A lone tryptophan, the only one in the target chain, sat at the end of a helix rich in glutamine. That helix, with a neighboring strand, a second helix and a short loop, formed the site for an antibody Fv designed against FabG, the 3-oxoacyl-[acyl-carrier-protein] reductase of Enterobacteriaceae. Every structure and outcome here was predicted by computation, and none was checked at the bench.

The target sequence was: MTQRIALVTGGSRGLGKNAALKLAAKGTDIILTYHSNRQAALEVVAEIEQKGVKAAALALNVADTSSFESFALEVETLLQQRWQRGTFDYLLNNAGIVSTSPLHRPAKRSLTS

The starting design was: VH: EVKLLESGPGLVQPSQTLSLTCTVSGFSLTKYFVSWVRQPPGKGLEWIAAILIRGTTLYNSALKSRLSINRDTSKSQVFLKMNSLQTEDTAIYFCTRITFAEYDSYWGPGTMVTVSS VL: DIQMTQSPPSLSASLGDKVTITCQASQDIEKFLAWYQQKPGKAPRQLIRYMNKLALGTPSRFSGSGSGRDFSFSISNVASEDIASYYCLQVFRLMTFGAGTKLEIK

Computed backbone of the complex, before any changes:
């Protein structure tokens, strides 16, 4: 009954994109991150939405750990506004964020790449 | 039935601290977040603060240094404090439930706060 | 914070007209835009959410369009009950209202 939501870091290309599409095909809603190519990320969001689930894209530079608290706030706000939720269920850490990040505390165990 | 009701002091002096209470009914603060919005007389709407369902606080950047938002979920109340009041803080203060996950927004009737010597 | 530039600040219409109000965001907000109506002395009322979804009880003569940074709100067949101020609201990052548009009927 409860809709599953996954956060996929580095989800606009490569392995992250493929994982996001596979999760979406199984009925999982997707928040994906991209570093600099917003257009590529929005194309993946559209492709995910074609599978009948919700998706959104947020910018994140995984090398800039000083931005992680702000990014975590952006994720929480997006979850609240789009999903009426406080947390996501799965973290697919494809881009390799560090384990002390606020992003490593989802409602469910994280998924690693 | 969803309702929100603001209460506050009405008249305050410059440099004092504003304390407002929003009492909600018909929903839980653990499922829906609440925002504060103000409107100076004859002017537009300004969002000032919110408290999310996990208790995370958000503030308008221009006002952040003077604001504090808290809640008591067991009493269905949200509290707003604003320090160092000035005459330009004179406004109607609304508490609201705004969400993109729901079809409707809900607003209290607002409470007038006048900052004057 | 994201700035919202709303225009015009006021406009005057005859009954039955179509009017259009615009908002421009300082950065891409996707479709995270709502439109509100406020009648004098009343709390605001949501008319449109998520760029073009009608809120509960919104007449179909109200519509929204746009995406990214540029958004429009239209009232077709303007009626006397539409005398109000109208505001856009972005909710992509924090929340920001546009400055508002006052609609008057000739």
């Amino acid at each position: 009954m409860t809709q599953r939501i996954a956060l996929v870091t580095g989800g606009s290309r490569g392995l992250g994109k493929n994982a996001a599409l596979k999760l979406a095909a199984k009925g999982t809603d997707i928040i994906l991150t991209y570093h600099s190519n917003r257009q590529a990320a929005l194309e993946v969001v559209a492709e995910i939405e074609q599978k009948g689930v919700k998706a959104a894209a947020l910018a994140l530079n995984v090398a800039d750990t000083s931005s992680f608290e702000s990014f975590a706030l952006e994720v929480e706000t997006l979850l609240q506004q789009r999903w009426q939720r406080g947390t996501f269920d799965y973290l697919l850490n494809n881009a390799g964020i560090v384990s002390t990040s606020p992003l490593h505390r989802p409602a469910k165990r994280s998924l690693t790449s | 039935e969803v309702k929100l009701l603001e209460s506050g002091p009405g008249l305050v002096q410059p440099s004092q601290t504003l304390s407002l209470t929003c009492t909600v009914s018909g929903f839980s603060l653990t499922k829906y977040f609440v925002s504060w919005v103000r409107q100076p007389p004859g002017k537009g709407l300004e969002w000032i603060a919110a408290i999310l369902i996990r208790g995370t606080t958000l503030y308008n950047s221009a006002l952040k240094s003077r604001l504090s938002i808290n809640r008591d979920t067991s009493k269905s109340q949200v509290f707003l404090k604003m320090n160092s009041l000035q005459t330009e803080d004179t406004a109607i203060y609304f508490c609201t439930r705004i969400t993109f996950a729901e079809y409707d927004s809900y607003w209290g009737p607002g409470t007038m706060v006048t900052v004057s010597s | 914070d994201i700035q919202m530039t709303q225009s015009p600040p006021s406009l005057s219409a005859s009954l039955g007209d179509k009017v259009t109000i615009t908002c421009q965001a300082s950065q891409d907000i996707e479709k995270f835009l709502a439109w509100y109506q406020q009648k004098p002395g009343k709390a605001p009322r949501q008319l449109i959410r998520y760029m073009n979804k009608l809120a509960l009880g919104t007449p179909s003569r109200f519509s929204g369009s746009g995406s990214g940074r540029d958004f429009s709100f239209s009232i077709s067949n303007v009626a006397s009950e539409d005398i109000a101020s109208y505001y856009c609201l972005q909710v992509f990052r924090l929340m920001t209202f546009g400055a508002g548009t006052k609609l008057e009927i000739k």

HC and LC mark the binder's heavy and light chains, each numbered sequentially; residues without either label belong to the target. At the outset, the HC loops lay along the helix from L73 to Q81 and reached the loop from Q84 to T87. The LC covered L78 and R82 and formed salt bridges with R38 and E74. Each trial was compared with the parent sequence, meaning the best design up to that point.

The first trial, LC E30Q+R93L, gave a better predicted binder. In CDR-L1, LC E30 had paired with R38; the neutral glutamine instead rested against L42 and hydrogen-bonded to the backbone of A57, in the strand. In CDR-L3, LC L93 replaced a salt bridge to E74 with simple packing. New contacts included LC K31 with E49 and LC F32 with A56. A closer fit along the strand may have outweighed the lost charge pairs, though neither edit was tested alone. Both were carried forward.

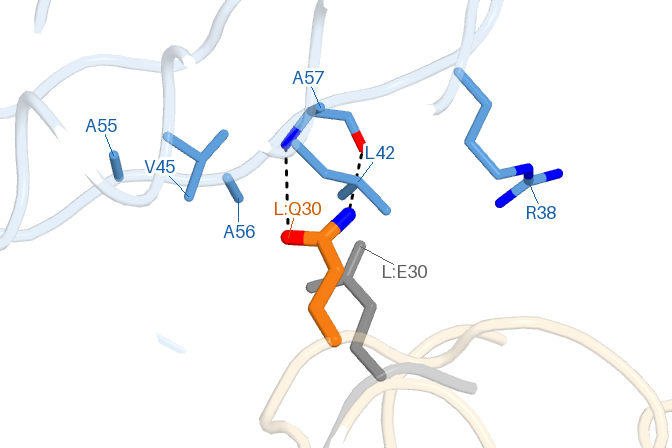
LC E30Q is shown near R38, L42 and A57, with the old side chain gray, the new one orange and target residues blue. Dashes in these pictures mark polar contacts in a single prediction; only those that persist from model to model count as bonds in the text.

HC L58H+LC K31L underperformed badly in silico. HC L58, in CDR-H2, had made a hydrophobic contact with L73, and LC K31, in CDR-L1, had paired with E49. Histidine is more polar than leucine, and leucine cannot form a salt bridge, so either edit could have hurt. The variant could not be placed reliably on the target.

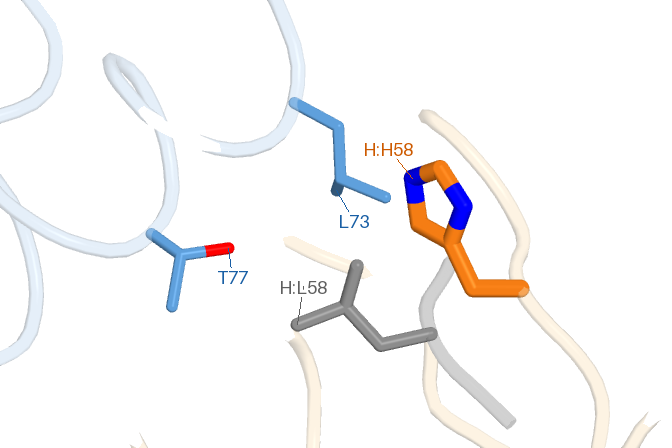
HC L58H is drawn with L73 and T77.

HC T56R left predicted binding about unchanged. This CDR-H2 threonine had hydrogen-bonded to E76, whereas arginine formed a salt bridge with it and reached L73. Elsewhere, HC T99 lost contact with Q84. An exposed charge pair often gains little over a hydrogen bond, since water competes for both partners. The parent sequence stayed.

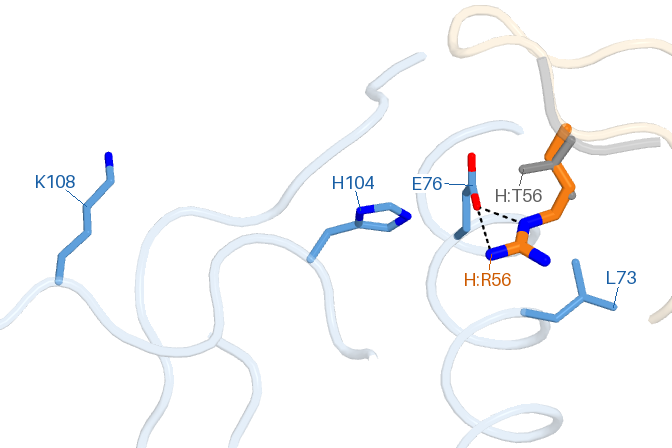
HC T56R appears beside L73 and E76.

With HC T99N+Y103T, the design outperformed the parent sequence in silico. Both CDR-H3 residues had leaned on Q84. Now HC N99 hydrogen-bonded to the backbone of Q80, while HC T103 had no lasting contact. Hydrogen bonds also appeared between HC Y32 and Q84, and between the HC F100 backbone and Q81, although the LC contacts with E49 and A56 lapsed. Polar pairing seemed to suit this glutamine-rich stretch. The edits shared the credit, and both were kept.

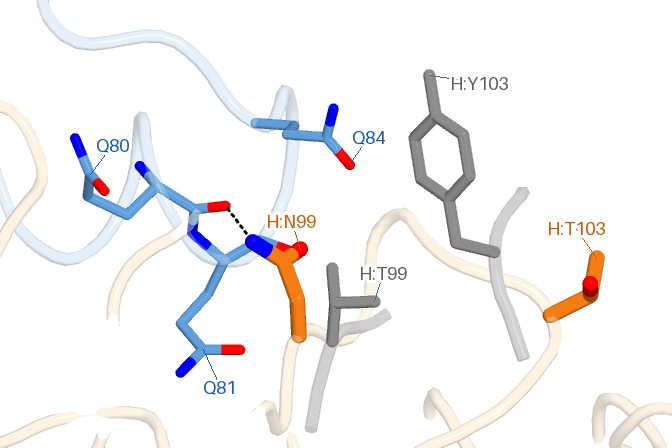
HC T99N+Y103T is shown with Q80, Q81 and Q84.

LC Y50R was a much poorer predicted binder. The CDR-L2 tyrosine had lain against R82, a natural partner for an aromatic ring. Arginine still touched R82 but brought positive charge next to positive charge. CDR-H3 also lost its hydrogen bonds to the Q80 and Q81 backbone, along with the contact between HC A101 and W83. Repulsion was the likely cause.

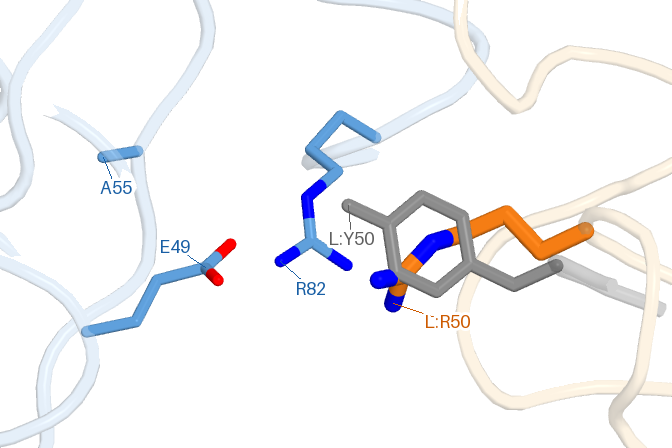
LC Y50R is drawn among E49, A55 and R82.

Next came HC N99L, which underperformed in silico. Leucine packed against Q81 and Q84 but could not reproduce the asparagine's hydrogen bond to the Q80 backbone. The backbone bond between HC F100 and Q81 went too, as did HC A101's contact with W83. This single edit suggested that a polar amide served here better than a nonpolar group of similar size.

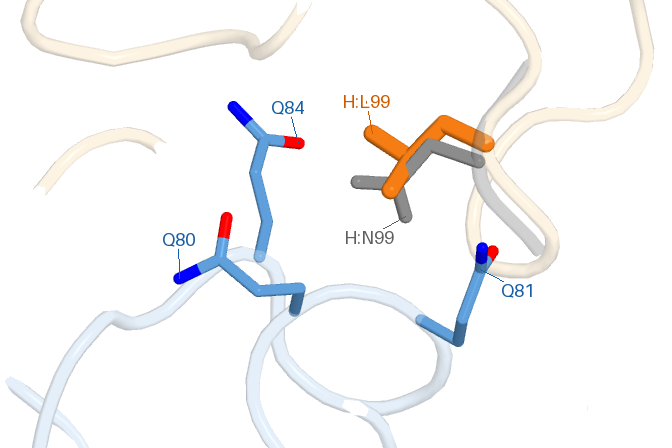
HC N99L appears with Q80, Q81 and Q84.

HC L52K+LC L93F produced a far poorer predicted binder. HC L52, in CDR-H2, had nestled against E76 and Q80, while LC L93 only grazed E74. Lysine might have been expected to pair with E76, but no trustworthy binding arrangement emerged. The contacts could not reveal whether the new charge, the bulkier ring or both were responsible.

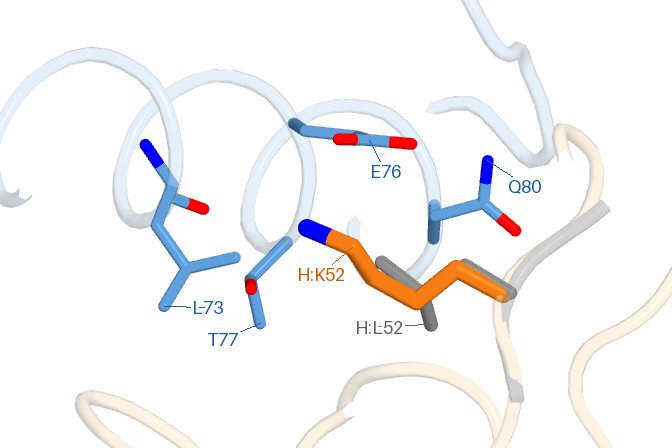
HC L52K, overlaid on the parent sequence's pose, is shown near L73, E76, T77 and Q80.

The CDR-H2 edit HC R54G underperformed the parent sequence in silico. Arginine had stretched along G86 and T87, in the loop beyond the helix; glycine merely brushed Q80. The long side chain probably supplied useful packing, and glycine may also have loosened the binder's loop.

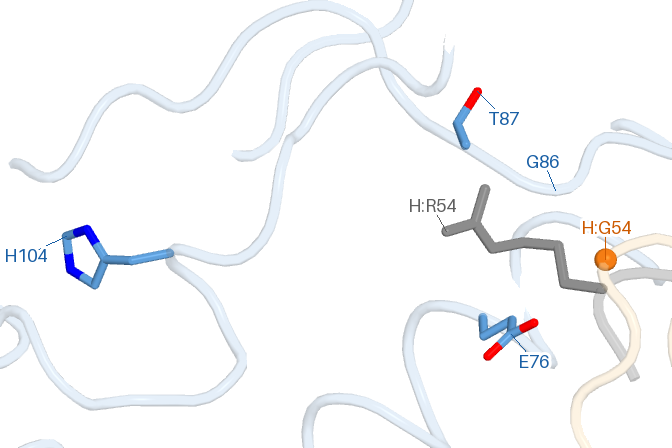
HC R54G is drawn with E76, G86 and T87.

For HC Y32E+L58Y, the result was a much poorer predicted binder. HC Y32, in CDR-H1, had both packed and hydrogen-bonded with Q84, and HC L58 had covered L73. The variant had no dependable placement. A ring at HC 58 had again accompanied a steep fall, hinting that leucine fitted best, but each time a second edit could have been to blame.

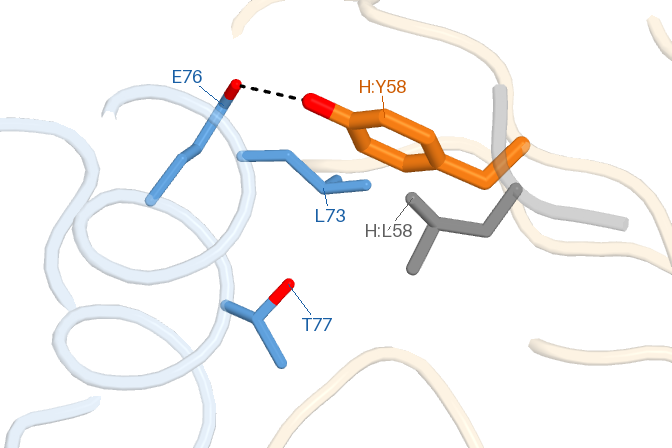
HC L58Y appears next to L73, E76 and T77.

HC F33A yielded a better predicted binder. In CDR-H1, alanine still touched Q80, as phenylalanine had. Around it, HC N99 switched its hydrogen bond from the Q80 backbone to Q84, while LC K31 regained E49 and LC F32 regained A56. The hydrogen bonds from HC Y32 to Q84 and from HC F100 to Q81 were lost. Removing the ring may have let the Fv settle more comfortably against the helix. This became the parent sequence.

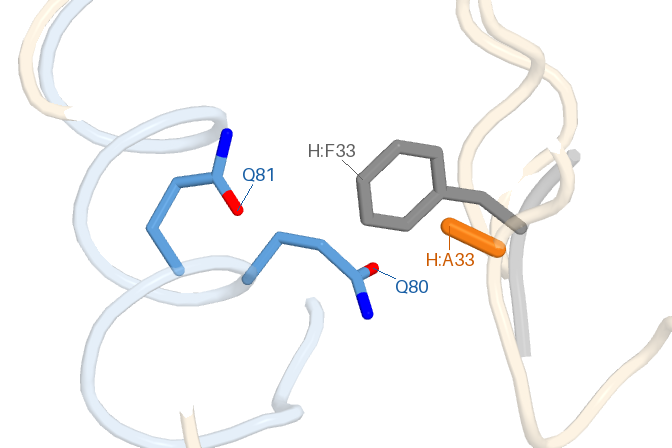
HC F33A is shown facing Q80 and Q81.

HC T56W+LC L94Q underperformed in silico. Tryptophan kept a hydrogen bond to E76 and spread across A72 and L73. In CDR-L3, LC L94 had lightly touched T77 and Q81, and glutamine made no persistent contact. The added contacts did not explain the decline, which could have come from either edit.

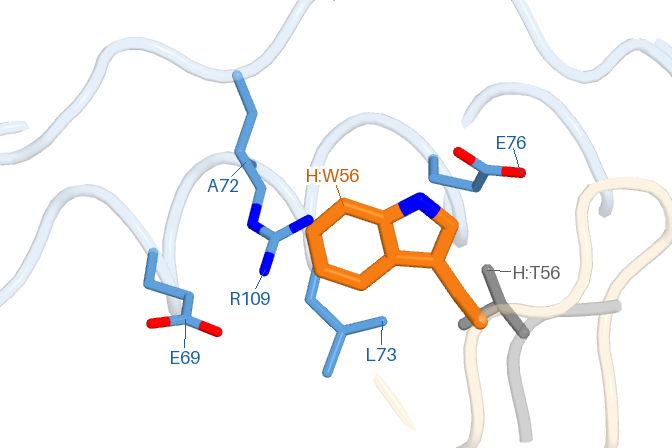
HC T56W is drawn with A72, L73 and E76.

LC V91P, in CDR-L3, was a poorer predicted binder. Proline pressed against Q81, which valine had only skimmed, and LC D28 gained a salt bridge with R38, but HC N99 lost its hydrogen bond to Q84. Proline restricts the backbone and lacks an amide hydrogen, either of which may have been unhelpful beside Q81.

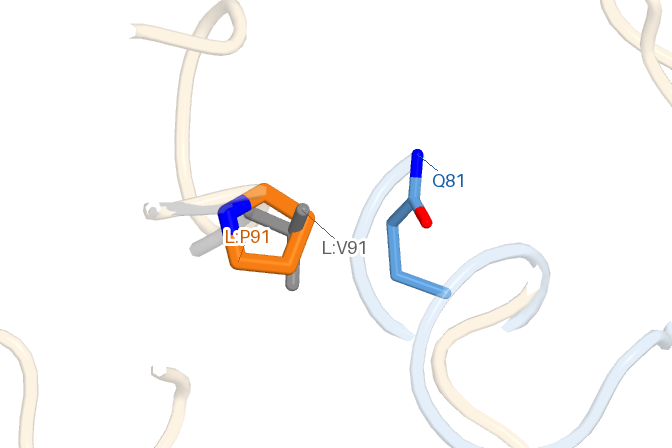
LC V91P appears beside Q81.

LC D28E+L93P performed about level with the parent sequence in silico. The longer CDR-L1 glutamate kept contact with R38 and extended to L42. Proline gave up the packing on E74 and just reached T77, while neighboring LC F92 gained contact with E74, T77 and L78. Gains and losses may have cancelled, and neither edit was kept.

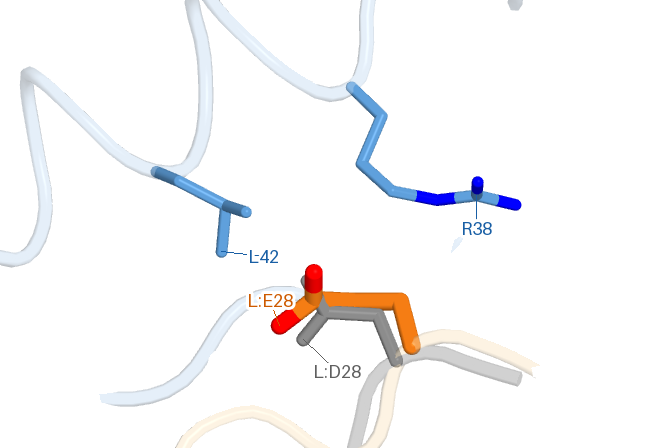
LC D28E is shown with R38 and L42.

HC E102L+LC L93H fell far below the parent sequence in silico. HC E102, in CDR-H3, had no regular target contact, and LC L93 had rested on E74. No convincing complex was predicted. The glutamate may have mattered indirectly, or a ring at LC 93 may have fitted poorly, as was also possible with phenylalanine; the contacts left this unresolved.

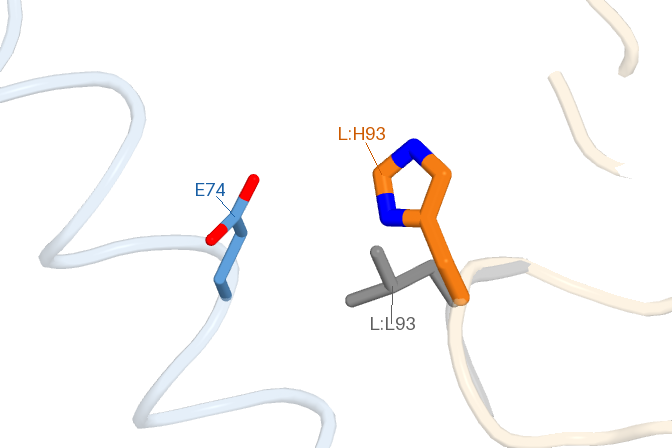
LC L93H, overlaid on the parent sequence's pose, is drawn near E74.

LC V91G outperformed the parent sequence in silico and was kept. Where valine had scarcely met Q81, glycine hydrogen-bonded to it through the backbone, and HC F100 recovered its own backbone bond with Q81. Together with the proline result, this suggested that Q81 needed room and an accessible backbone more than side-chain packing.

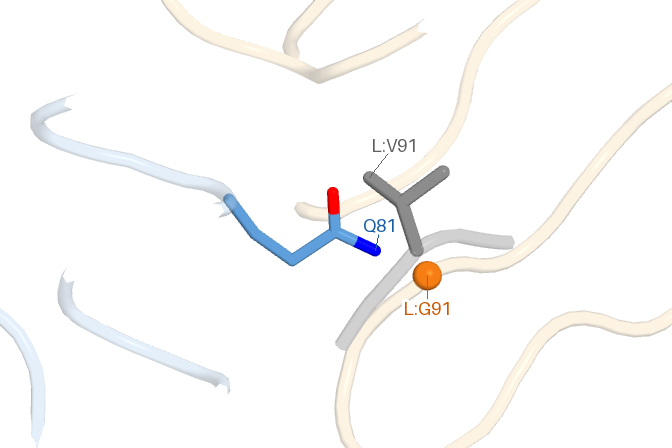
LC V91G is shown next to Q81.

That variant was the best design overall, a far better predicted binder than the start, with a confidently modelled interface. It carried HC F33A+T99N+Y103T and LC E30Q+V91G+R93L.

Its sequence was: VH: EVKLLESGPGLVQPSQTLSLTCTVSGFSLTKYAVSWVRQPPGKGLEWIAAILIRGTTLYNSALKSRLSINRDTSKSQVFLKMNSLQTEDTAIYFCTRINFAETDSYWGPGTMVTVSS VL: DIQMTQSPPSLSASLGDKVTITCQASQDIQKFLAWYQQKPGKAPRQLIRYMNKLALGTPSRFSGSGSGRDFSFSISNVASEDIASYYCLQGFLLMTFGAGTKLEIK

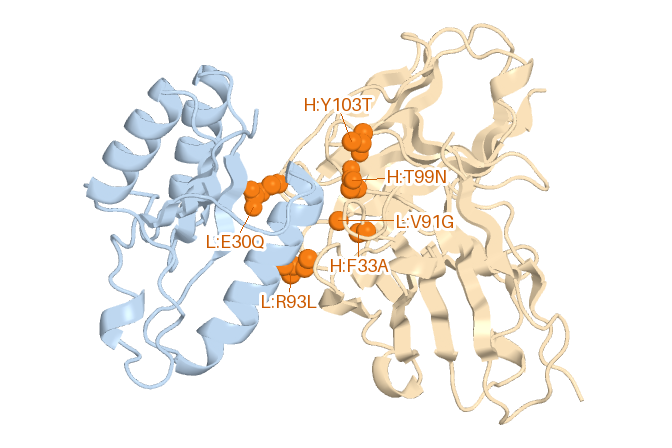
The whole final complex is shown with the target pale blue, the binder pale orange and side chains that differ from the start as orange spheres.

For this target, the predictions favored a close, polar fit around Q80, Q81 and Q84. That meant small residues at HC 33 and LC 91, an amide at HC 99, and backbone hydrogen bonds from CDR-H3 and CDR-L3 to Q81. They also favored a long side chain at HC 54 along the G86 loop, a hydrogen-bonding partner for E76 at HC 56, and tyrosine at LC 50 against R82. With less certainty, because the edits came in pairs, they supported glutamine at LC 30 beside A57, tyrosine at HC 32, threonine at HC 103, and leucines at HC 52, HC 58 and LC 93 along the helix.

The clearest things to avoid in these models were positive charge facing R82, leucine at HC 99, glycine at HC 54 and proline at LC 91. Rings at HC 58 and LC 93 remained suspect, and extra salt bridges or bulk did not reliably improve predicted binding.